# Designing a minibinder against a Deinococcus IrrE N-terminal-like domain-containing protein

The target is an IrrE N-terminal-like domain-containing protein from Deinococcus.

Target sequence: MRLSVVPLVLCSFLASCAPRVLGAPGWEIDALSTKASVKLVNAAEFGFCKDSLVGCSVPMGQGCVIMLDKTYFLNGTDRQKVLLLAHEFGHCLDGSKLLYSHNRFGDAGKIYGQYYAPASEGFAEAYARAYLEKCGTNLAPLGWGKGEKCELPDPKQVTAQNLLK

Starting minibinder: MKKFEFIETDDLQELVNQALNYAEEVAEELPDNKEFLEAIKETRKTAKKNKKAAKLVLEFFILVTDAETPEEFGEMFIQFYNMFIKPLQ

Co-folded model of the target and the binder:
Amino acid sequence: MRLSVVPLVLCSFLASCAPRVLGAPGWEIDALSTKASVKLVNAAEFGFCKDSLVGCSVPMGQGCVIMLDKTYFLNGTDRQKVLLLAHEFGHCLDGSKLLYSHNRFGDAGKIYGQYYAPASEGFAEAYARAYLEKCGTNLAPLGWGKGEKCELPDPKQVTAQNLLK
Amino acid sequence: MKKFEFIETDDLQELVNQALNYAEEVAEELPDNKEFLEAIKETRKTAKKNKKAAKLVLEFFILVTDAETPEEFGEMFIQFYNMFIKPLQ
Repeated sequence: MRLSVVPLVLCSFLASCAPRVLGAPGWEIDALSTKASVKLVNAAEFGFCKDSLVGCSVPMGQGCVIMLDKTYFLNGTDRQKVLLLAHEFGHCLDGSKLLYSHNRFGDAGKIYGQYYAPASEGFAEAYARAYLEKCGTNLAPLGWGKGEKCELPDPKQVTAQNLLK
Repeated sequence: MKKFEFIETDDLQELVNQALNYAEEVAEELPDNKEFLEAIKETRKTAKKNKKAAKLVLEFFILVTDAETPEEFGEMFIQFYNMFIKPLQ
């Protein structure tokens, strides 16, 4: 049994005494001068994410860590994968490129529900929609799968109009 | 930098001990480690009395598999402490 998949319910497991490497499956993004480490986790049980989220991201070290719910991401449609992963990378870009100004979004995101009303969430969702418009379902620029090169949206050019598409 | 490996057990506190002992080993590789060692000490204290903190320590080690140097690990640990452990104290 590999610890990289089920470390968090450790009091109920009896495993071998052999050493194990702890980790989660994932990959790296290096785009727009921004590095992010993506990890596939059980987001509902992972204390870094809120219980109801299928993804979250946090600054860590010199970069950003993106946590995605493994089941939701792997079993999601191509559009769901893009909107989730690009949304979380949008939070990373907000930090690295916009100094968490959220590109001055205000509450523009609330048209998709109250979850998106905070400026940070409105910006991240608008970034995901700009990504989808510009790159379609091609996630290769974000390190997932194969695809042609695609020039990523510049986070400084993303506005509330991107939410209307 | 040496990769971290757990010796498996169903004792949550023992797993936290193994993780934090590894963090101390990493800190010993750094010439200026006072802030890092203090973060480890406060994390250990908090995790002994708060199961949420103990769980977060183990989750941090899931996330940091990309750290390649002791300096990088230490920066990530100090950020983890400030963002997730300190608010629980």

Every structure and outcome described here comes from computational prediction, with nothing measured by experiment.

## The binder's helix 3 and N-terminal region

Round 1 makes Ile62Val in the binder's helix 3, and the design ranks lower. Ile62 packs against target Gly23, Ala24 and Phe46, whereas the valine variant cannot be placed reliably on the target. Valine is one carbon shorter and may not fill that space. The starting design remains the current lead.

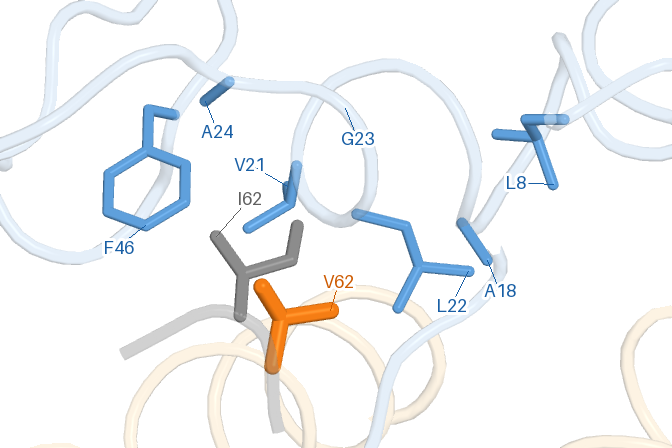
Ile62Val near target Gly23, Ala24 and Phe46, with the old side chain in gray, the new one in orange and target residues in blue. The close-ups each come from a single predicted structure, whose polar contacts are dashed; only those that persist from model to model count as bonds in the text.

In round 2, Leu15Pro in helix 1 improves predicted binding and becomes the current lead. Neither leucine nor proline makes steady contact with the target. The pose shifts and binder Glu8 stops packing on target Arg20, which does not account for the gain. Proline restricts the backbone and disfavors helix, so it may act indirectly through the binder's shape.

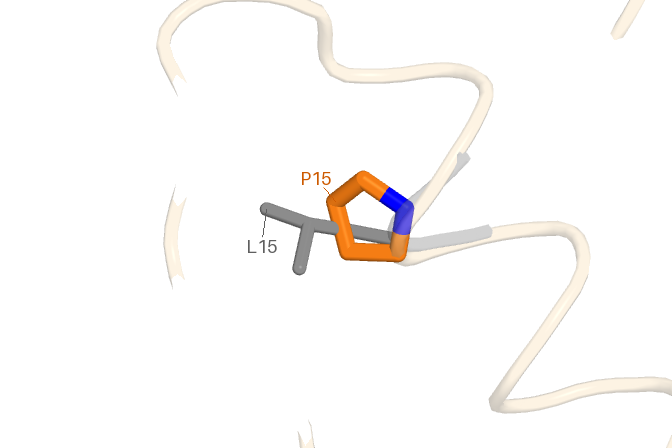
Leu15Pro, with the old binder laid onto the new pose and no target residue near enough to draw.

Round 3 tries Glu59Ser in helix 3, which is predicted to bind far worse and is dropped. Glu59 lies against target Phe46 and Phe48 and hydrogen-bonds to the backbone of target Gly47. With serine, the binder's placement becomes uncertain. Such a short side chain probably cannot cover the rings or reach that backbone.

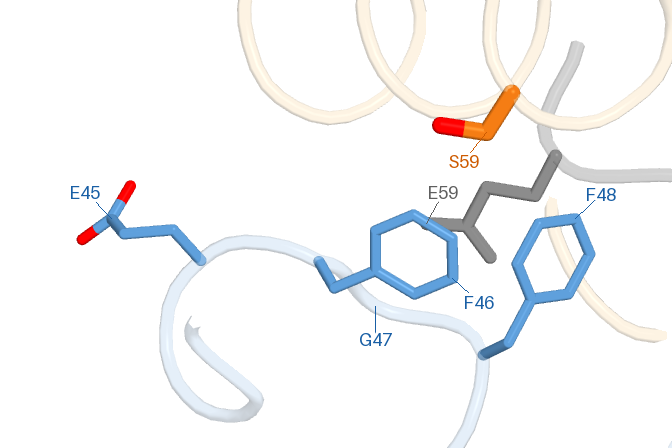
Glu59Ser beside target Glu45, Phe46, Gly47 and Phe48.

Round 4 combines Phe6Ile + Leu58Ala + Glu59Arg and ranks far lower, leaving the current lead in place. Beforehand, binder Phe6 packs on target Leu22, Leu58 only grazes it, and Glu59 holds its site by target Gly47. No dependable complex emerges afterward. The charge reversal at position 59 is a suspect, but this round cannot separate the three changes.

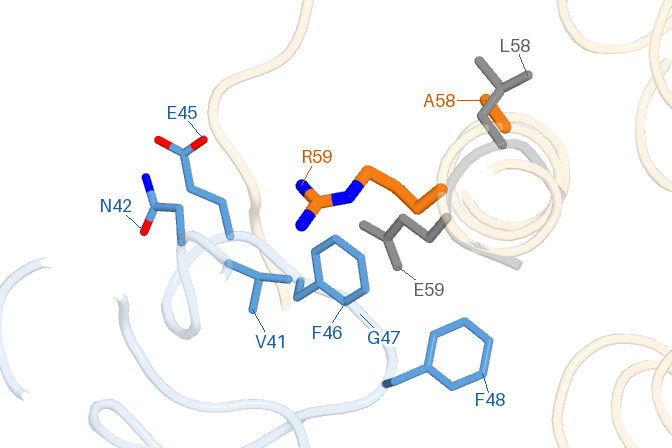
Glu59Arg and Leu58Ala laid onto the earlier pose, near target Glu45, Phe46, Gly47 and Phe48.

Phe6Leu, alone in round 5, reduces predicted binding and is not kept. Both side chains pack on target Leu22 from the binder's N-terminal loop, so the contacts do not explain the drop. The broader aromatic ring may simply cover that leucine better in this design.

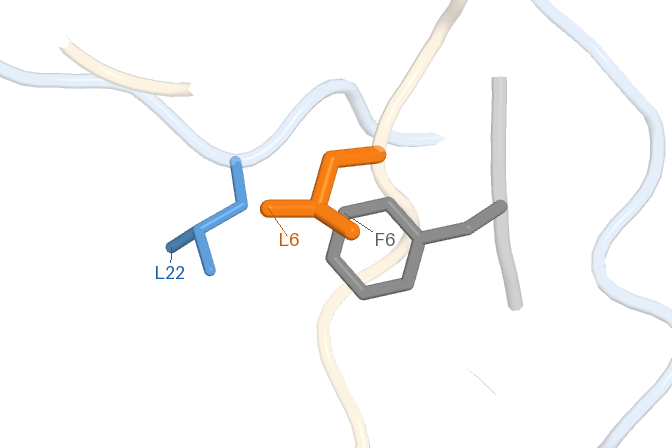
Phe6Leu next to target Leu22.

## The binder's loops and helix 4

Round 6 introduces Asp66Glu in the loop after helix 3, and predicted binding is greatly reduced. Asp66 forms a salt bridge with target Lys39 and a hydrogen bond with target Ser37, while sitting near the like charge of target Glu28. Glutamate preserves the charge, yet the model no longer settles on a binding mode. Its extra length may misplace the carboxylate among these neighbors. Aspartate stays.

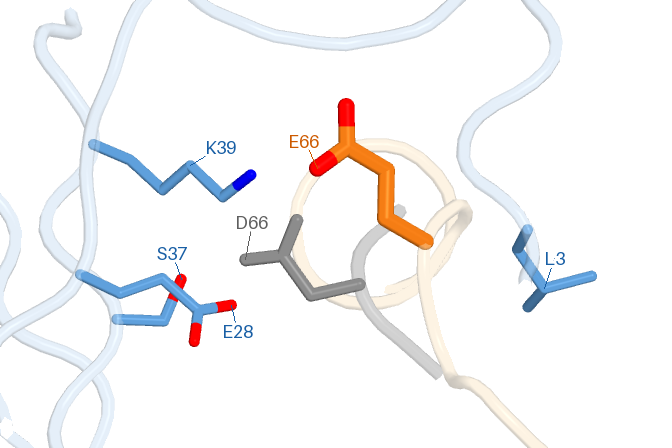
Asp66Glu laid onto the earlier pose, near target Glu28, Ser37 and Lys39.

With Gln79Ser in helix 4, round 7 ranks higher and supplies the new current lead. Serine, like glutamine, packs on target Met60 and hydrogen-bonds to the backbone of target Gly61. Binder Phe84 also gains packing on target Val58. A smaller side chain that does the same job may let helix 4 settle more closely.

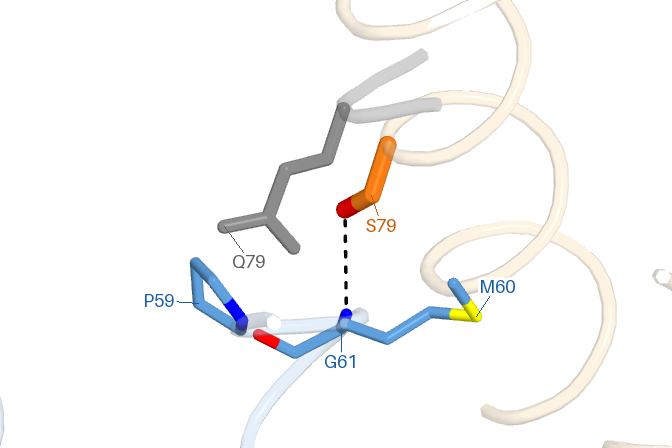
Gln79Ser beside target Pro59, Met60 and Gly61.

Round 8 brings Phe4Leu + Ile7Val + Ile62Glu, which together are expected to hurt and are discarded. Binder position 4 loses its packing on target Leu22, and position 7 loses a faint touch on target Ser16 and Cys17. Glu62 makes a backbone-to-backbone hydrogen bond with target Ala24 but gives up isoleucine's packing on target Leu22, Gly23, Ala24 and Phe46. The pose shifts, and binder Phe6 lets go of target Arg20 and Leu22. Lost nonpolar packing is a plausible cause, though no single change can be blamed.

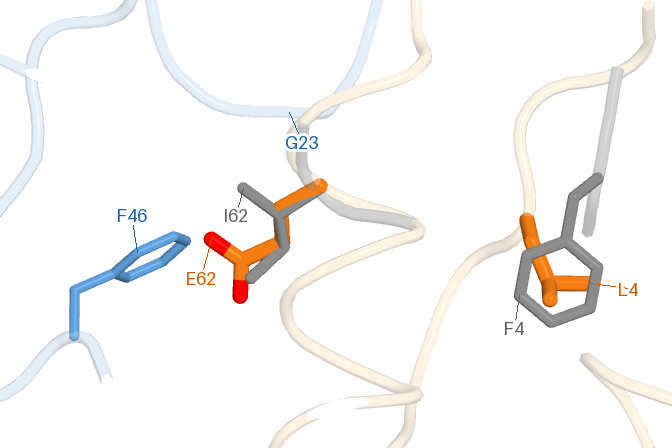
Ile62Glu and Phe4Leu, with the old binder laid onto the new pose and target Gly23 and Phe46 drawn.

In round 9, Leu12Gln is predicted to bind better and is carried forward. This loop position has no steady target contact before or after. Elsewhere, binder Ile7 gains packing on target Pro19, while binder Asp66 loses its hydrogen bond to target Ser37. The polar side chain may help the N-terminal loop arrange itself, but the link is unclear.

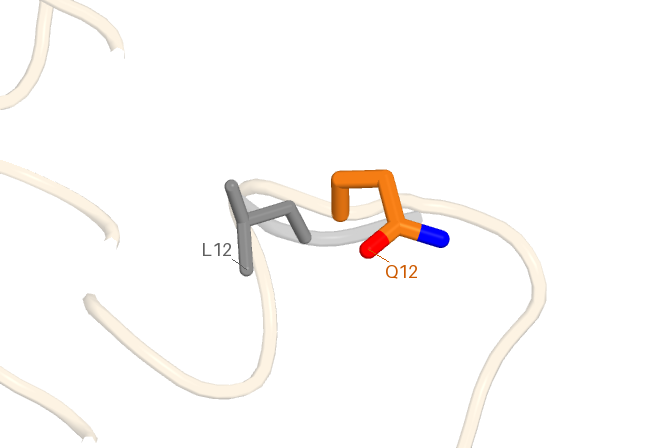
Leu12Gln, with no target residue close enough to be drawn.

## Around target Phe46, Phe48 and Leu22

Round 10 tests Glu59Ile, which ranks far lower and is set aside. The packing on target Phe46 and Phe48 and the hydrogen bond to target Gly47 give way to an uncertain pose. Isoleucine is nonpolar enough for the rings, but it branches near the backbone and has no side-chain group for hydrogen bonding. Hydrophobicity alone appears insufficient here.

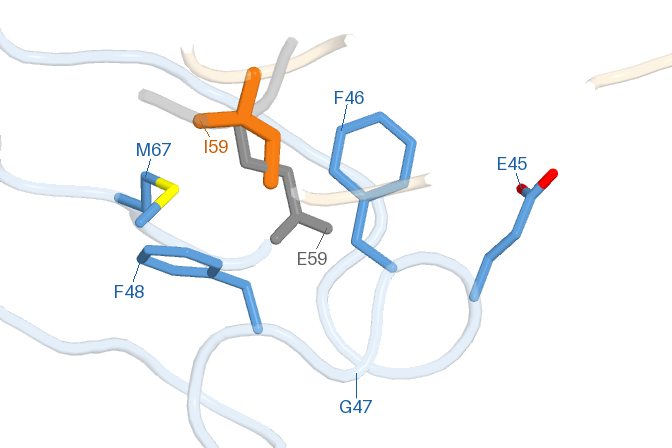
Glu59Ile among target Phe46, Gly47, Phe48 and Met67.

Glu59Gln + Leu63Phe + Glu75Ser, in round 11, is expected to hurt greatly, so the current lead stands. In that lead, Leu63 of helix 3 nestles among target Lys39, Phe46, Phe48, Val65 and Met67, while Glu75 of helix 4 just brushes target Gly61 and Gln62. The variant has no reliable placement. Phenylalanine may crowd the pocket, or glutamine may be a poorer partner than glutamate for the target's Gly47 backbone; the effects are entangled.

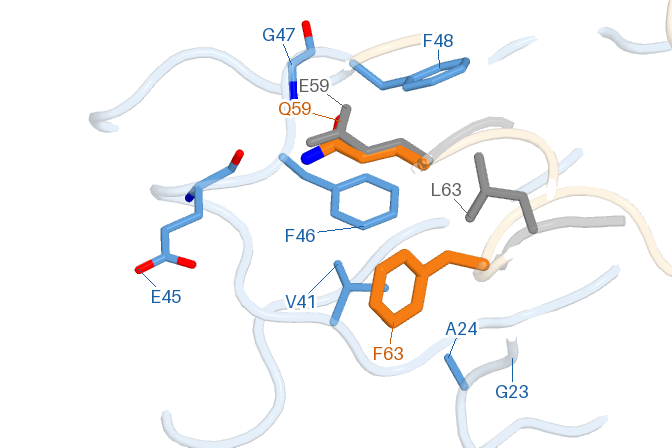
Leu63Phe and Glu59Gln laid onto the earlier pose, near target Ala24, Phe46, Gly47 and Phe48.

For round 12, Leu63Phe + Ser79Leu + Phe80Thr is predicted to bind far worse and is not adopted. Besides enlarging position 63 again, it removes the serine hydroxyl beside target Gly61 and the binder ring that packs on target Phe48. The prediction cannot fix the binder in place. Each change could plausibly disturb the fit, and none is isolated.

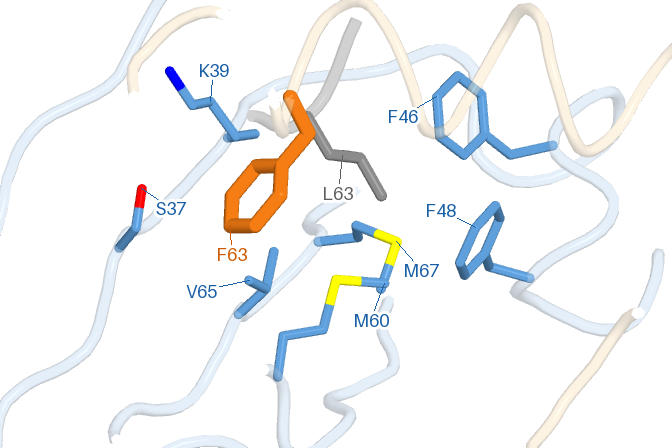
Leu63Phe laid onto the earlier pose, among target Lys39, Phe46, Phe48, Val65 and Met67.

Round 13 applies Phe6Leu + Ile62Leu + Thr65Val, and predicted binding is improved; all three enter the current lead. Leu6 keeps the backbone hydrogen bond with target Arg20 but loses phenylalanine's packing on target Arg20 and Leu22. Leu62 still packs on target Leu22, Gly23 and Phe46, and now meets target Ala24 through a backbone-to-backbone hydrogen bond. Binder position 65 trades a hydrogen bond to target Lys39 for packing on target Gly23.

Binder Lys3 also gains contact with target Val21, and binder Phe61 with target Leu22, suggesting a snugger fit along this target loop. Phe6Leu ranked lower alone in an earlier design, so it may be a passenger or may depend on its new surroundings. The credit belongs to the set.

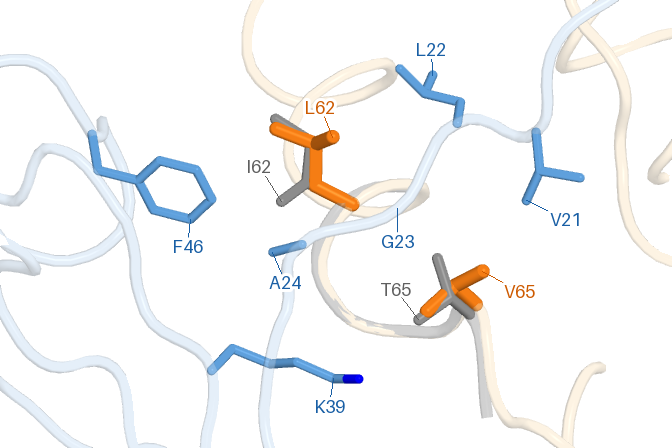
Ile62Leu and Thr65Val near target Leu22, Gly23, Ala24, Lys39 and Phe46.

Round 14, Leu63Met + Phe80Asp + Phe84Leu, ranks far lower and is abandoned. All three original side chains pack on target Phe48, and the variant yields no trustworthy pose. Putting a charge beside that ring while removing the neighboring aromatics probably undermines the hydrophobic cluster, although the share of each change is unknown.

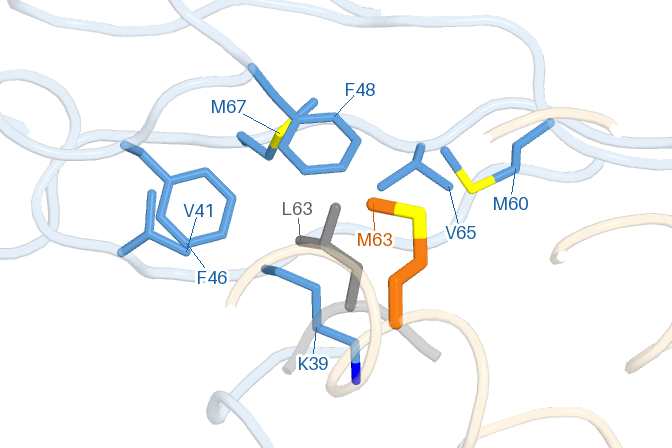
Leu63Met laid onto the earlier pose, among target Phe46, Phe48, Met60, Val65 and Met67.

## Around target Arg20 and Gly47

In round 15, Glu8Phe greatly reduces predicted binding, and the current lead is retained. The loop residue exchanges a salt bridge with target Arg20 for packing against it, and the pose shifts. Binder Leu63 gains target Ala24, and binder Val64 gains target Phe46 and Phe48, but binder Lys3, Phe4 and Glu5 lose their packing on target Val21, Leu22 and Pro19, respectively. The charge pair seems to keep the N-terminal segment aligned.

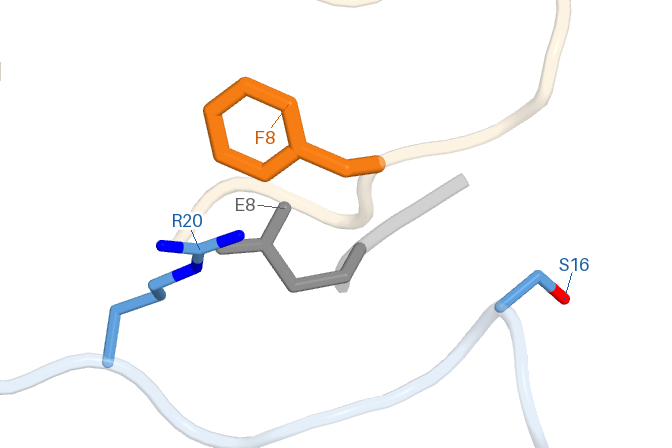
Glu8Phe near target Ser16 and Arg20.

Round 16 makes Leu6Gln, which is predicted to bind far worse and is left behind. The backbone hydrogen bond to target Arg20 survives, but binder Lys3 loses target Val21, and binder Phe4 and Phe61 both lose target Leu22. Although Leu6 has no steady packing on the target itself, its nonpolar side chain may organize these neighbors in a way glutamine cannot.

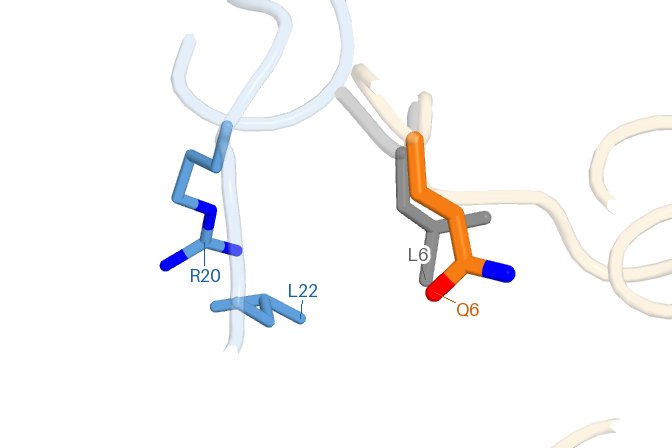
Leu6Gln beside target Arg20 and Leu22.

Round 17 takes Glu59Arg on its own; it ranks far lower and is not kept. Glutamate's contacts with target Phe46, Gly47 and Phe48 are replaced by an unresolved binding mode. Arginine is longer, positive and a hydrogen-bond donor, so it probably cannot stand in for a carboxylate accepting a bond from the backbone. This change could have been enough to explain round 4.

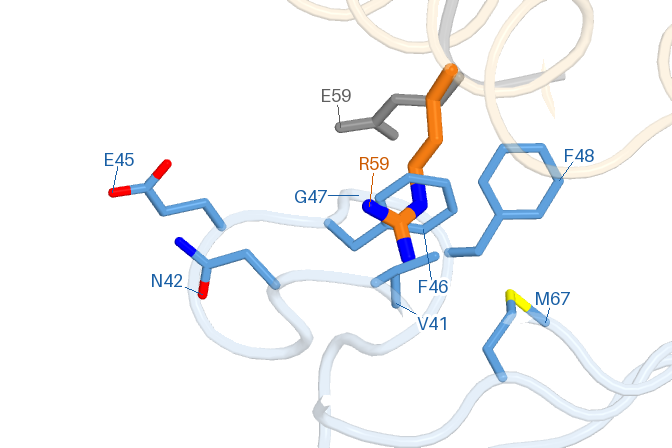
Glu59Arg laid onto the earlier pose, near target Glu45, Phe46, Gly47 and Phe48.

## What the target wants from a binder

The best design comes from round 13 and carries Phe6Leu + Leu12Gln + Leu15Pro + Ile62Leu + Thr65Val + Gln79Ser. It ranks far higher than the start, and its interface is predicted with confidence.

Final minibinder: MKKFELIETDDQQEPVNQALNYAEEVAEELPDNKEFLEAIKETRKTAKKNKKAAKLVLEFFLLVVDAETPEEFGEMFISFYNMFIKPLQ

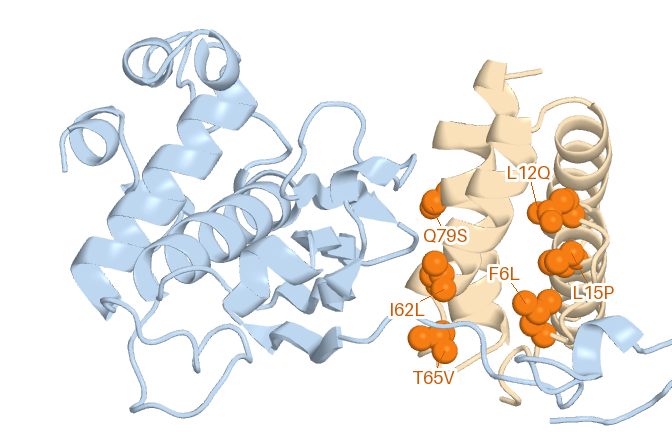
The whole final complex, with the target in pale blue, the binder in pale orange and side chains that differ from the start as orange spheres.

The predictions favor a hydrophobic core around target Phe46 and Phe48, built from binder Leu56, Leu62, Leu63, Phe80 and Phe84. Support for the last three comes from their contacts and from combined changes only. Position 62 appears to suit leucine or isoleucine, since valine ranks lower, as does a combination containing glutamate. Binder Phe60, Met76 and Met83 extend the nonpolar surface over target Pro59 and Met60, where a small, polar Ser79 is preferred to glutamine.

The predictions also favor three precisely placed acidic binder residues: Glu59 at the target's Gly47 backbone, Asp66 at target Lys39 and Glu8 at target Arg20. Serine, isoleucine or arginine at 59, glutamate at 66 and phenylalanine at 8 each greatly reduce predicted binding and are best avoided.

Along the target loop from Pro19 to Ala24, the favored arrangement has backbone hydrogen bonds from binder positions 6 and 62, with nonpolar packing from Phe4, Ile7, Phe61 and Val65. Position 6 fares better with a nonpolar side chain than with glutamine. Away from the target, binder Gln12 and Pro15 are also expected to help, although direct contacts do not explain why.